# Mutating a minibinder against a DUF1840 protein

The target is a DUF1840 domain-containing protein from a Rhodocyclaceae bacterium.

Target sequence: MITFKSQASGDVMMFAKNARELLRIIGKDPDASQGVITVEQLPEAIARLRAAVDDDKASRAERDSGDPDPVDQGTGQPMIHLAQRAIPFLELMQYALDDEKPVTWGV

Starting minibinder: SFEFDFKVIKSYLKRMVKEFKENGKNDLAEMISKALSEFEKLLEKNPIEAVEFLIDFFSKNKDKFPKVPLDYYLKKVLEKLKAQ

The predicted pose of the binder on its target:
Amino acid sequence: MITFKSQASGDVMMFAKNARELLRIIGKDPDASQGVITVEQLPEAIARLRAAVDDDKASRAERDSGDPDPVDQGTGQPMIHLAQRAIPFLELMQYALDDEKPVTWGV
Amino acid sequence: SFEFDFKVIKSYLKRMVKEFKENGKNDLAEMISKALSEFEKLLEKNPIEAVEFLIDFFSKNKDKFPKVPLDYYLKKVLEKLKAQ
Repeated sequence: MITFKSQASGDVMMFAKNARELLRIIGKDPDASQGVITVEQLPEAIARLRAAVDDDKASRAERDSGDPDPVDQGTGQPMIHLAQRAIPFLELMQYALDDEKPVTWGV
Repeated sequence: SFEFDFKVIKSYLKRMVKEFKENGKNDLAEMISKALSEFEKLLEKNPIEAVEFLIDFFSKNKDKFPKVPLDYYLKKVLEKLKAQ
């Protein structure tokens, strides 16, 4: 489990594999044990994650019901899709931007 | 369709139990394990009640569990169940 923190709002916790995916999307090192999204970086991070969520929604809307449901590639277990997994992290970043506070993890 | 959603919820909770045990947080793991058992029991009778139970469980225990993606997923599943 990785916990993302900001002084602007409550913590958001997620599985490490999901955290790595989100960090990669926003342009952070997915393998960093600790880090920061600065206030100056938050607008681009939010924009990149929103774009990835929109792409995920569009891809799912275009596919017929014949496509398999999302699964964890390492375990084969069913998983929550990106558009749903990203919601609490987007909220955390948006609150952080509004209050001019950074987002951190691993500290 | 809803069968997939219920499998996602169970899988997520089982993984939480595993990760809390591996990190020596056995009290948190036990809380989630009991919540999973109650969810499975309620699911056999009333899926809406089962999902509402989990939403309430995380709301009442927010001092022990930070927000997780599952919280938002539960709300979406509940909306879909109530809309049918």

None of these binders was made or tested, so every structure and outcome is a prediction.

## K76->A

K76->A scored level with the starting design. The lysine, in the binder's fourth helix, had rested against target Q84, which alanine hardly reached. That contact apparently contributed little, and the start remained the working design.

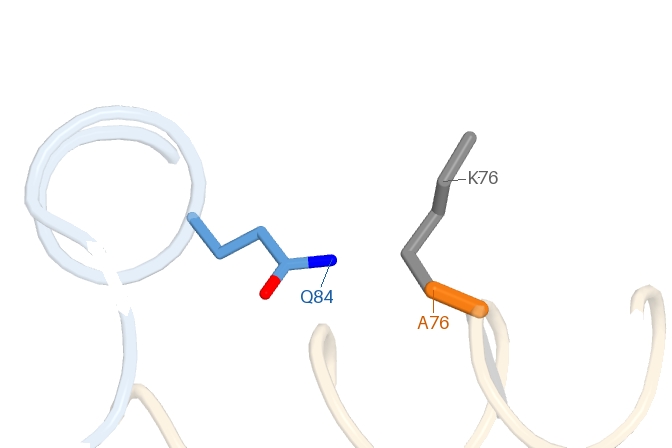
K76->A beside target Q84, with the old side chain in gray, the new one in orange and the target in blue. Only one of the repeated predictions is pictured each time, with dashes for its possible hydrogen bonds; a bond that most other predictions lack is treated as absent in the text.

## R15->Y + K67->R + L70->E + Y72->N

R15->Y + K67->R + L70->E + Y72->N was computed to be strongly unfavorable. In the starting binder, R15 lay against target F15, K67 formed backbone hydrogen bonds with D11 and M13, and L70 grazed I80. Binder Y72 covered target I87 and P88 and hydrogen-bonded to E91. The variant could not be placed reliably, and this result alone singled out no mutation.

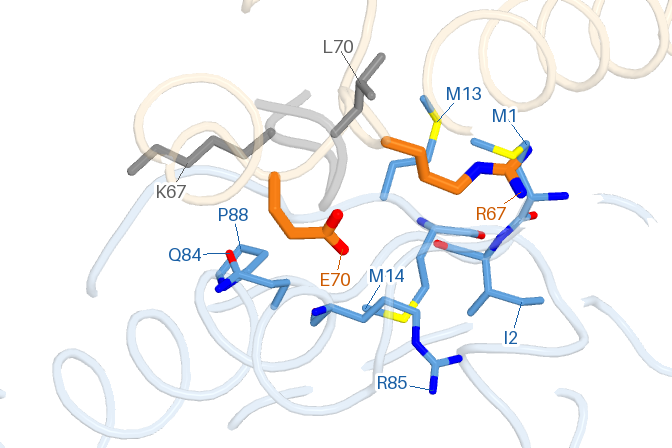
K67->R and L70->E overlaid on the earlier pose, near target M13, M14, Q84, R85 and P88.

## E19->Q

E19->Q left the prediction essentially unchanged. Like glutamate, glutamine at this first-helix position hydrogen-bonded to the backbone of target M1 and leaned on M1 and F15. The negative charge seemed dispensable.

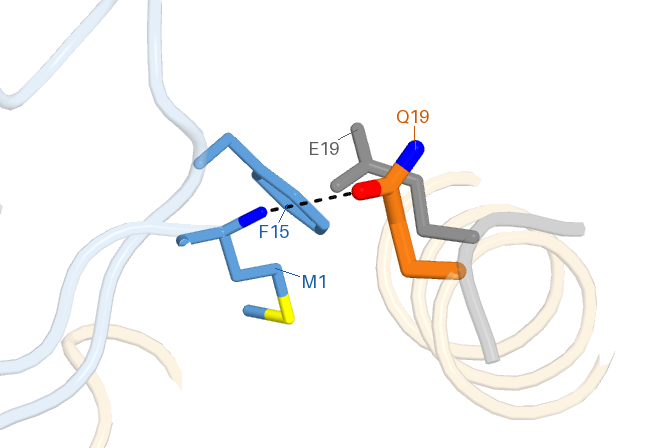
E19->Q with target M1 and F15.

## E19->D

E19->D also scored about even with the working design. The shorter aspartate kept the hydrogen bond to target M1 but no longer reached F15, and binder V8 lost touch with target I80. Neither loss carried an evident cost, and E19 stayed.

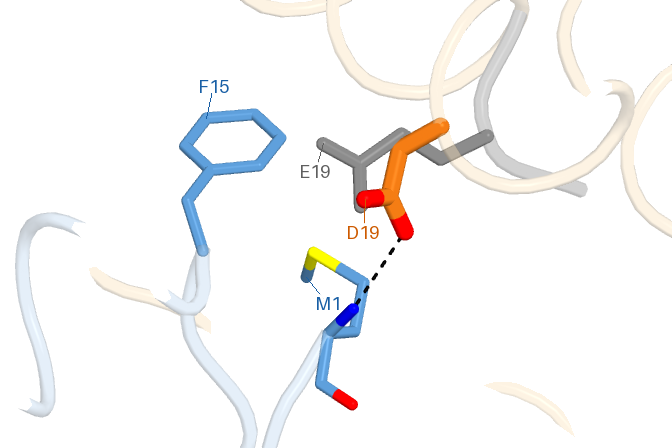
E19->D with target M1 and F15.

## R15->Y

By the model, R15->Y was far less likely to bind. The first-helix arginine had lain against target F15, whereas the tyrosine variant had no dependable pose. A rigid ring may fit poorly where a flexible, charged chain can bend around its neighbors. This mutation alone could account for the earlier four-mutation result.

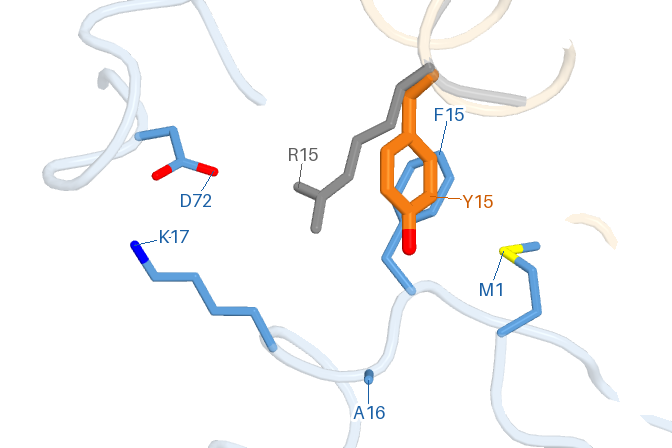
R15->Y overlaid on the earlier pose, near target F15, K17 and D72.

## E19->H

E19->H scored below the working design. The model could no longer settle on a binding mode, so the fate of the hydrogen bond to target M1 was unclear. Since glutamate, glutamine and aspartate all made that bond, the site may suit a carboxylate or amide better than a ring.

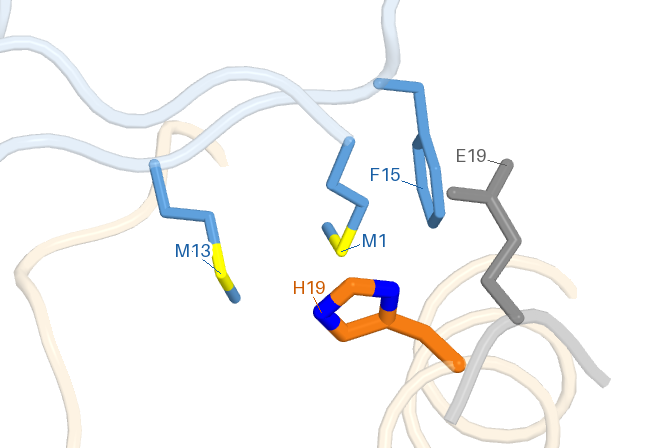
E19->H with target M1, M13 and F15.

## V8->M + F20->Y + V68->I + Y72->R

V8->M + F20->Y + V68->I + Y72->R fell far below the working design. Binder V8 had nestled against target P78, M79 and I80, F20 and V68 against M13, and Y72 against I87, P88 and E91. Changing so many largely nonpolar contacts may have spoiled the fit, but the pose was too uncertain to show where.

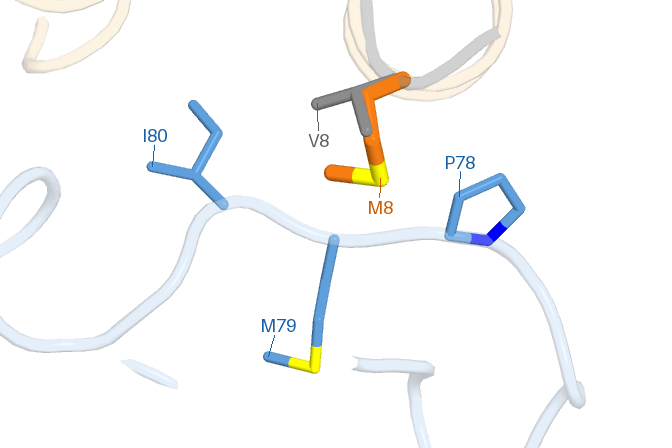
V8->M overlaid on the earlier pose, near target P78, M79 and I80.

## K67->Y

K67->Y was computed to be about neutral. In the binder loop before the fourth helix, tyrosine preserved the backbone hydrogen bonds to target D11 and M13, still touched V12 and also reached P88. Main-chain bonds need no particular side chain, which probably explains the tolerance.

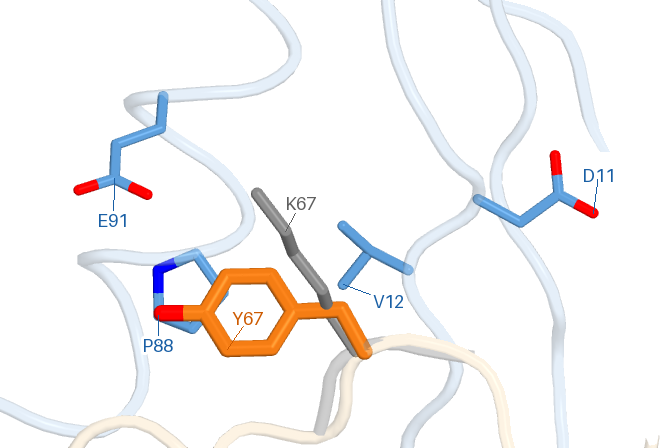
K67->Y with target D11, V12, P88 and E91.

## N23->D

The model rated N23->D more likely to bind. This first-helix asparagine had no consistent target contact, but aspartate hydrogen-bonded to the backbone of target M1. Binder K67 also gained contact with target P88. A carboxylate is a stronger hydrogen-bond acceptor than an amide, which plausibly helped secure this edge of the interface. The variant became the working design.

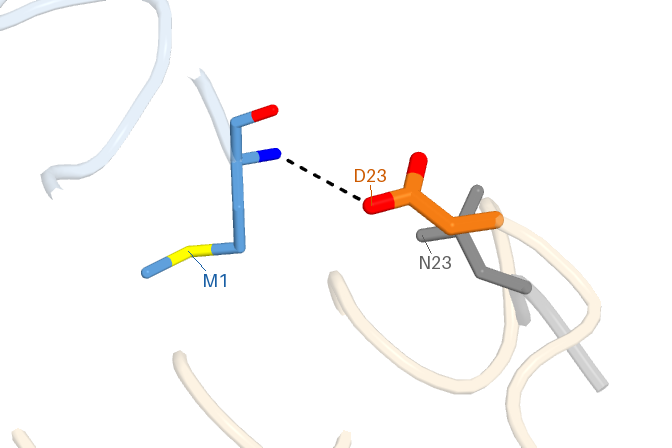
N23->D with target M1.

## F4->Y

F4->Y made no appreciable difference to the prediction. Near the start of the binder's first helix, the ring stayed against target D69 and P78, while packing on P70 gave way to a hydrogen bond with its backbone. The exchange may have been an even one, and the working design kept F4.

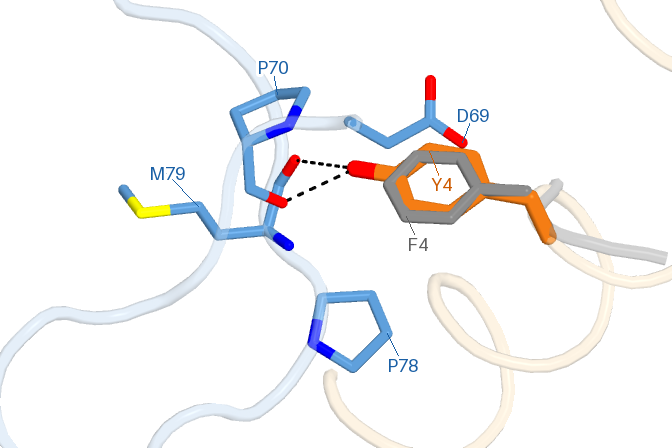
F4->Y with target D69, P70, P78 and M79.

## S11->H

S11->H scored on a par with the working design. The first-helix serine only brushed target Q77 and P78, while the larger histidine settled against P78. There was evidently room for a ring, but filling it brought no predicted benefit.

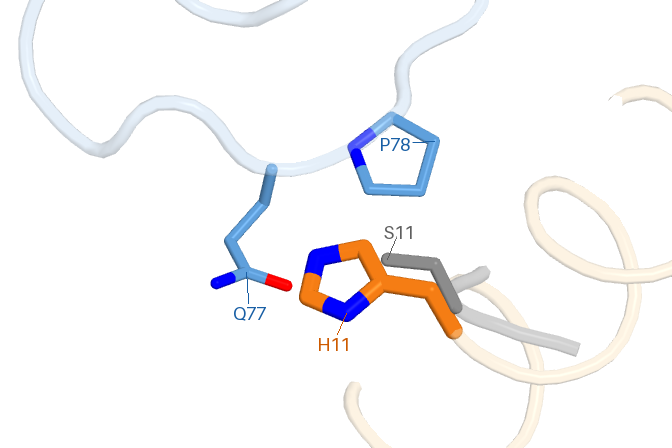
S11->H with target Q77 and P78.

## L70->M

The computed effect of L70->M was negligible. Both hydrophobic side chains, on the binder's fourth helix, only skimmed target I80, so the position seemed peripheral. Binder F4 lost its contact with target P70 without apparent penalty.

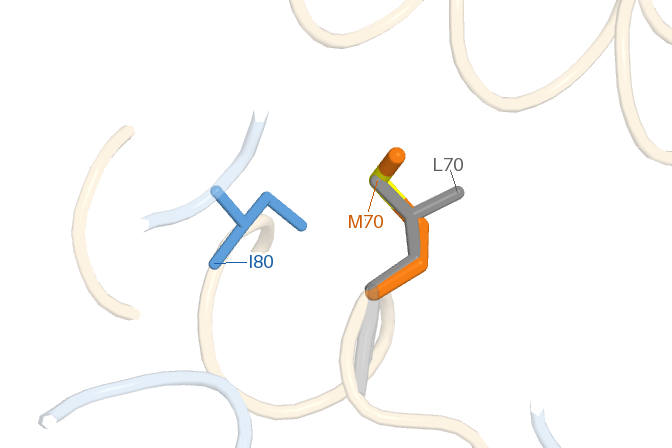
L70->M with target I80.

## R15->K + D23->Y + Y72->K + Y73->F

R15->K + D23->Y + Y72->K + Y73->F was much less likely to bind, by the model. Binder K15 still touched target F15 but lacked the salt bridge that arginine made to D72 in the working design. Binder Y23 gave up the hydrogen bond to target M1, and F20 came away from M13.

Meanwhile, binder K72 stayed on target I87 and formed a salt bridge with E91, and F73 kept the contacts with I80 and Q84. The lost polar bonds may have outweighed the new one, though no mutation was isolated.

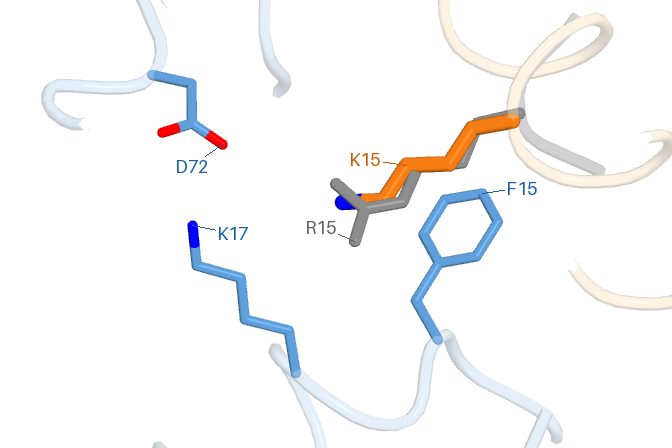
R15->K with target F15, K17 and D72.

## Y12->R

Y12->R proved strongly unfavorable in the calculation. The first-helix tyrosine had spanned target F15 and I80, and with arginine no trustworthy pose emerged. Putting a charge in place of an aromatic ring between two hydrophobic residues probably disrupted a central part of the interface.

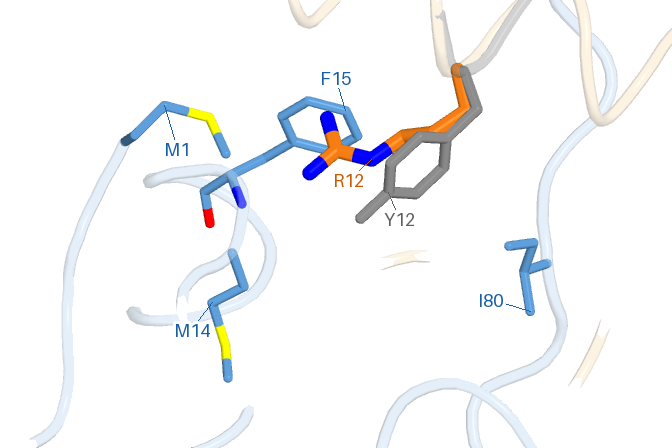
Y12->R overlaid on the earlier pose, near target M14, F15 and I80.

## V68->L

V68->L scored above the working design and replaced it. Both residues, in the binder's loop, pressed against target M13, and the only other reported change was binder F4 losing contact with target P70. Leucine's extra reach may fit the methionine more snugly, but the contacts themselves did not explain the gain.

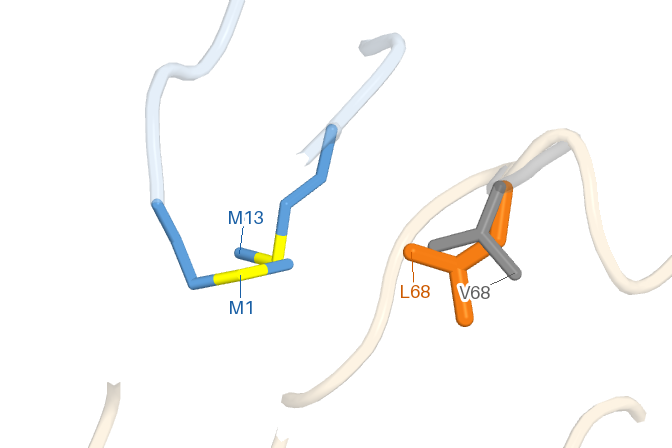
V68->L with target M1 and M13.

## F20->I

F20->I was computed to be unfavorable. In the working design, this first-helix phenylalanine lay across target M1 and M13. Isoleucine lost M13 and scarcely met M1, suggesting that a smaller hydrophobic side chain could not cover both methionines.

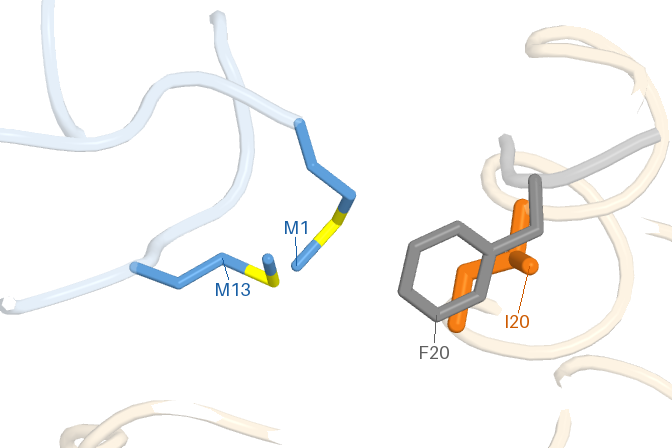
F20->I with target M1 and M13.

## F4->Y + K25->E + D27->E + K67->R

F4->Y + K25->E + D27->E + K67->R was computed to be favorable and became the working design. Binder Y4 stayed against target D69 and P78 and added hydrogen bonds to the backbones of P70 and M79. Binder positions 25, in a loop, and 27, in the second helix, had no lasting target contact before or after.

Binder R67 retained lysine's backbone bonds to target D11 and M13 and its salt bridge with E91. It shifted from P88 to V12 and gained hydrogen bonds to S9 and the backbone of G10, as suits arginine's multiple donors. That network is a plausible contributor, especially as F4->Y had been neutral in an earlier background, but the credit belongs to the set.

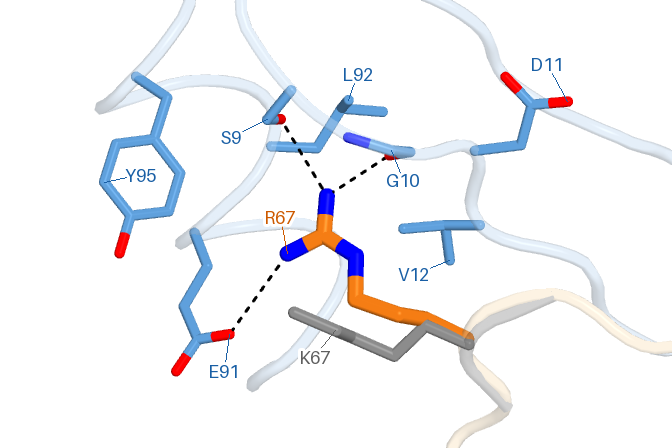
K67->R with target S9, G10, D11, V12 and E91.

## V8->I + P66->L + L68->M + L70->Y

V8->I + P66->L + L68->M + L70->Y scored far below the working design. Binder V8 had fitted against target P78, M79 and I80, P66 against D11 and M13, and L68 against M13, with L70 just grazing I80. Added bulk or a looser loop without proline might be responsible, but no reliable pose was available to tell these apart.

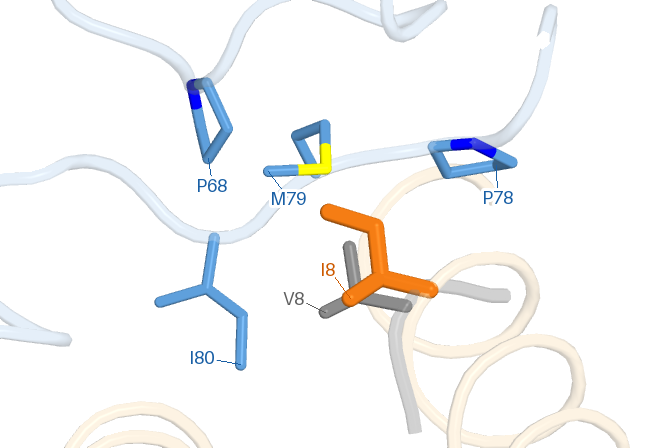
V8->I with target P78, M79 and I80.

## The resulting design

The best design carried F4->Y + N23->D + K25->E + D27->E + K67->R + V68->L. It scored far above the start, with a confidently predicted interface.

Final minibinder: SFEYDFKVIKSYLKRMVKEFKEDGENELAEMISKALSEFEKLLEKNPIEAVEFLIDFFSKNKDKFPRLPLDYYLKKVLEKLKAQ

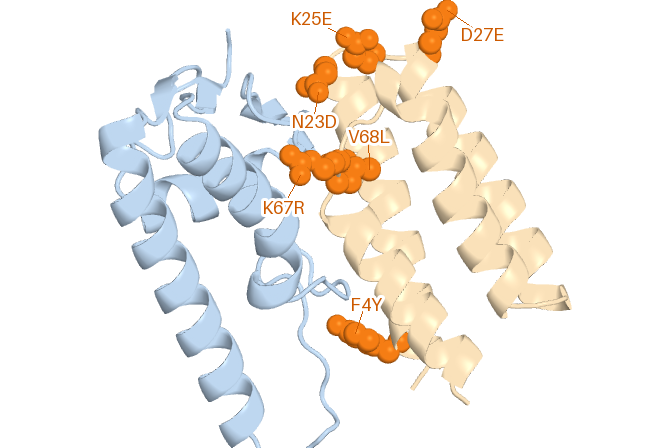
The final complex, with the target in pale blue, the binder in pale orange and the mutated side chains as orange spheres.

## What this target wants

The predictions favor hydrophobic cover for the target's M1, M13, F15 and I80. On the binder, that means aromatic Y12 across F15 and I80, a large ring at 20 over the methionines, and leucine rather than valine at 68. Binder V8, M16, P66, P69, Y72 and Y73 complete the packing, though none was changed alone.

Around that core, the model favors polar partners for the target's backbone. At target M1, these are aspartate at binder position 23 and a carboxylate or amide at 19. Binder position 67 pairs its main chain with target D11 and M13, and arginine there, like tyrosine at 4, added hydrogen bonds as part of a favorable set. Flexible, charged R15 is worth keeping beside target F15.

The predictions argue against arginine at binder position 12, tyrosine at 15, histidine at 19 and isoleucine at 20. Positions 11, 70 and 76 tolerated their single mutations but offered no computed gain.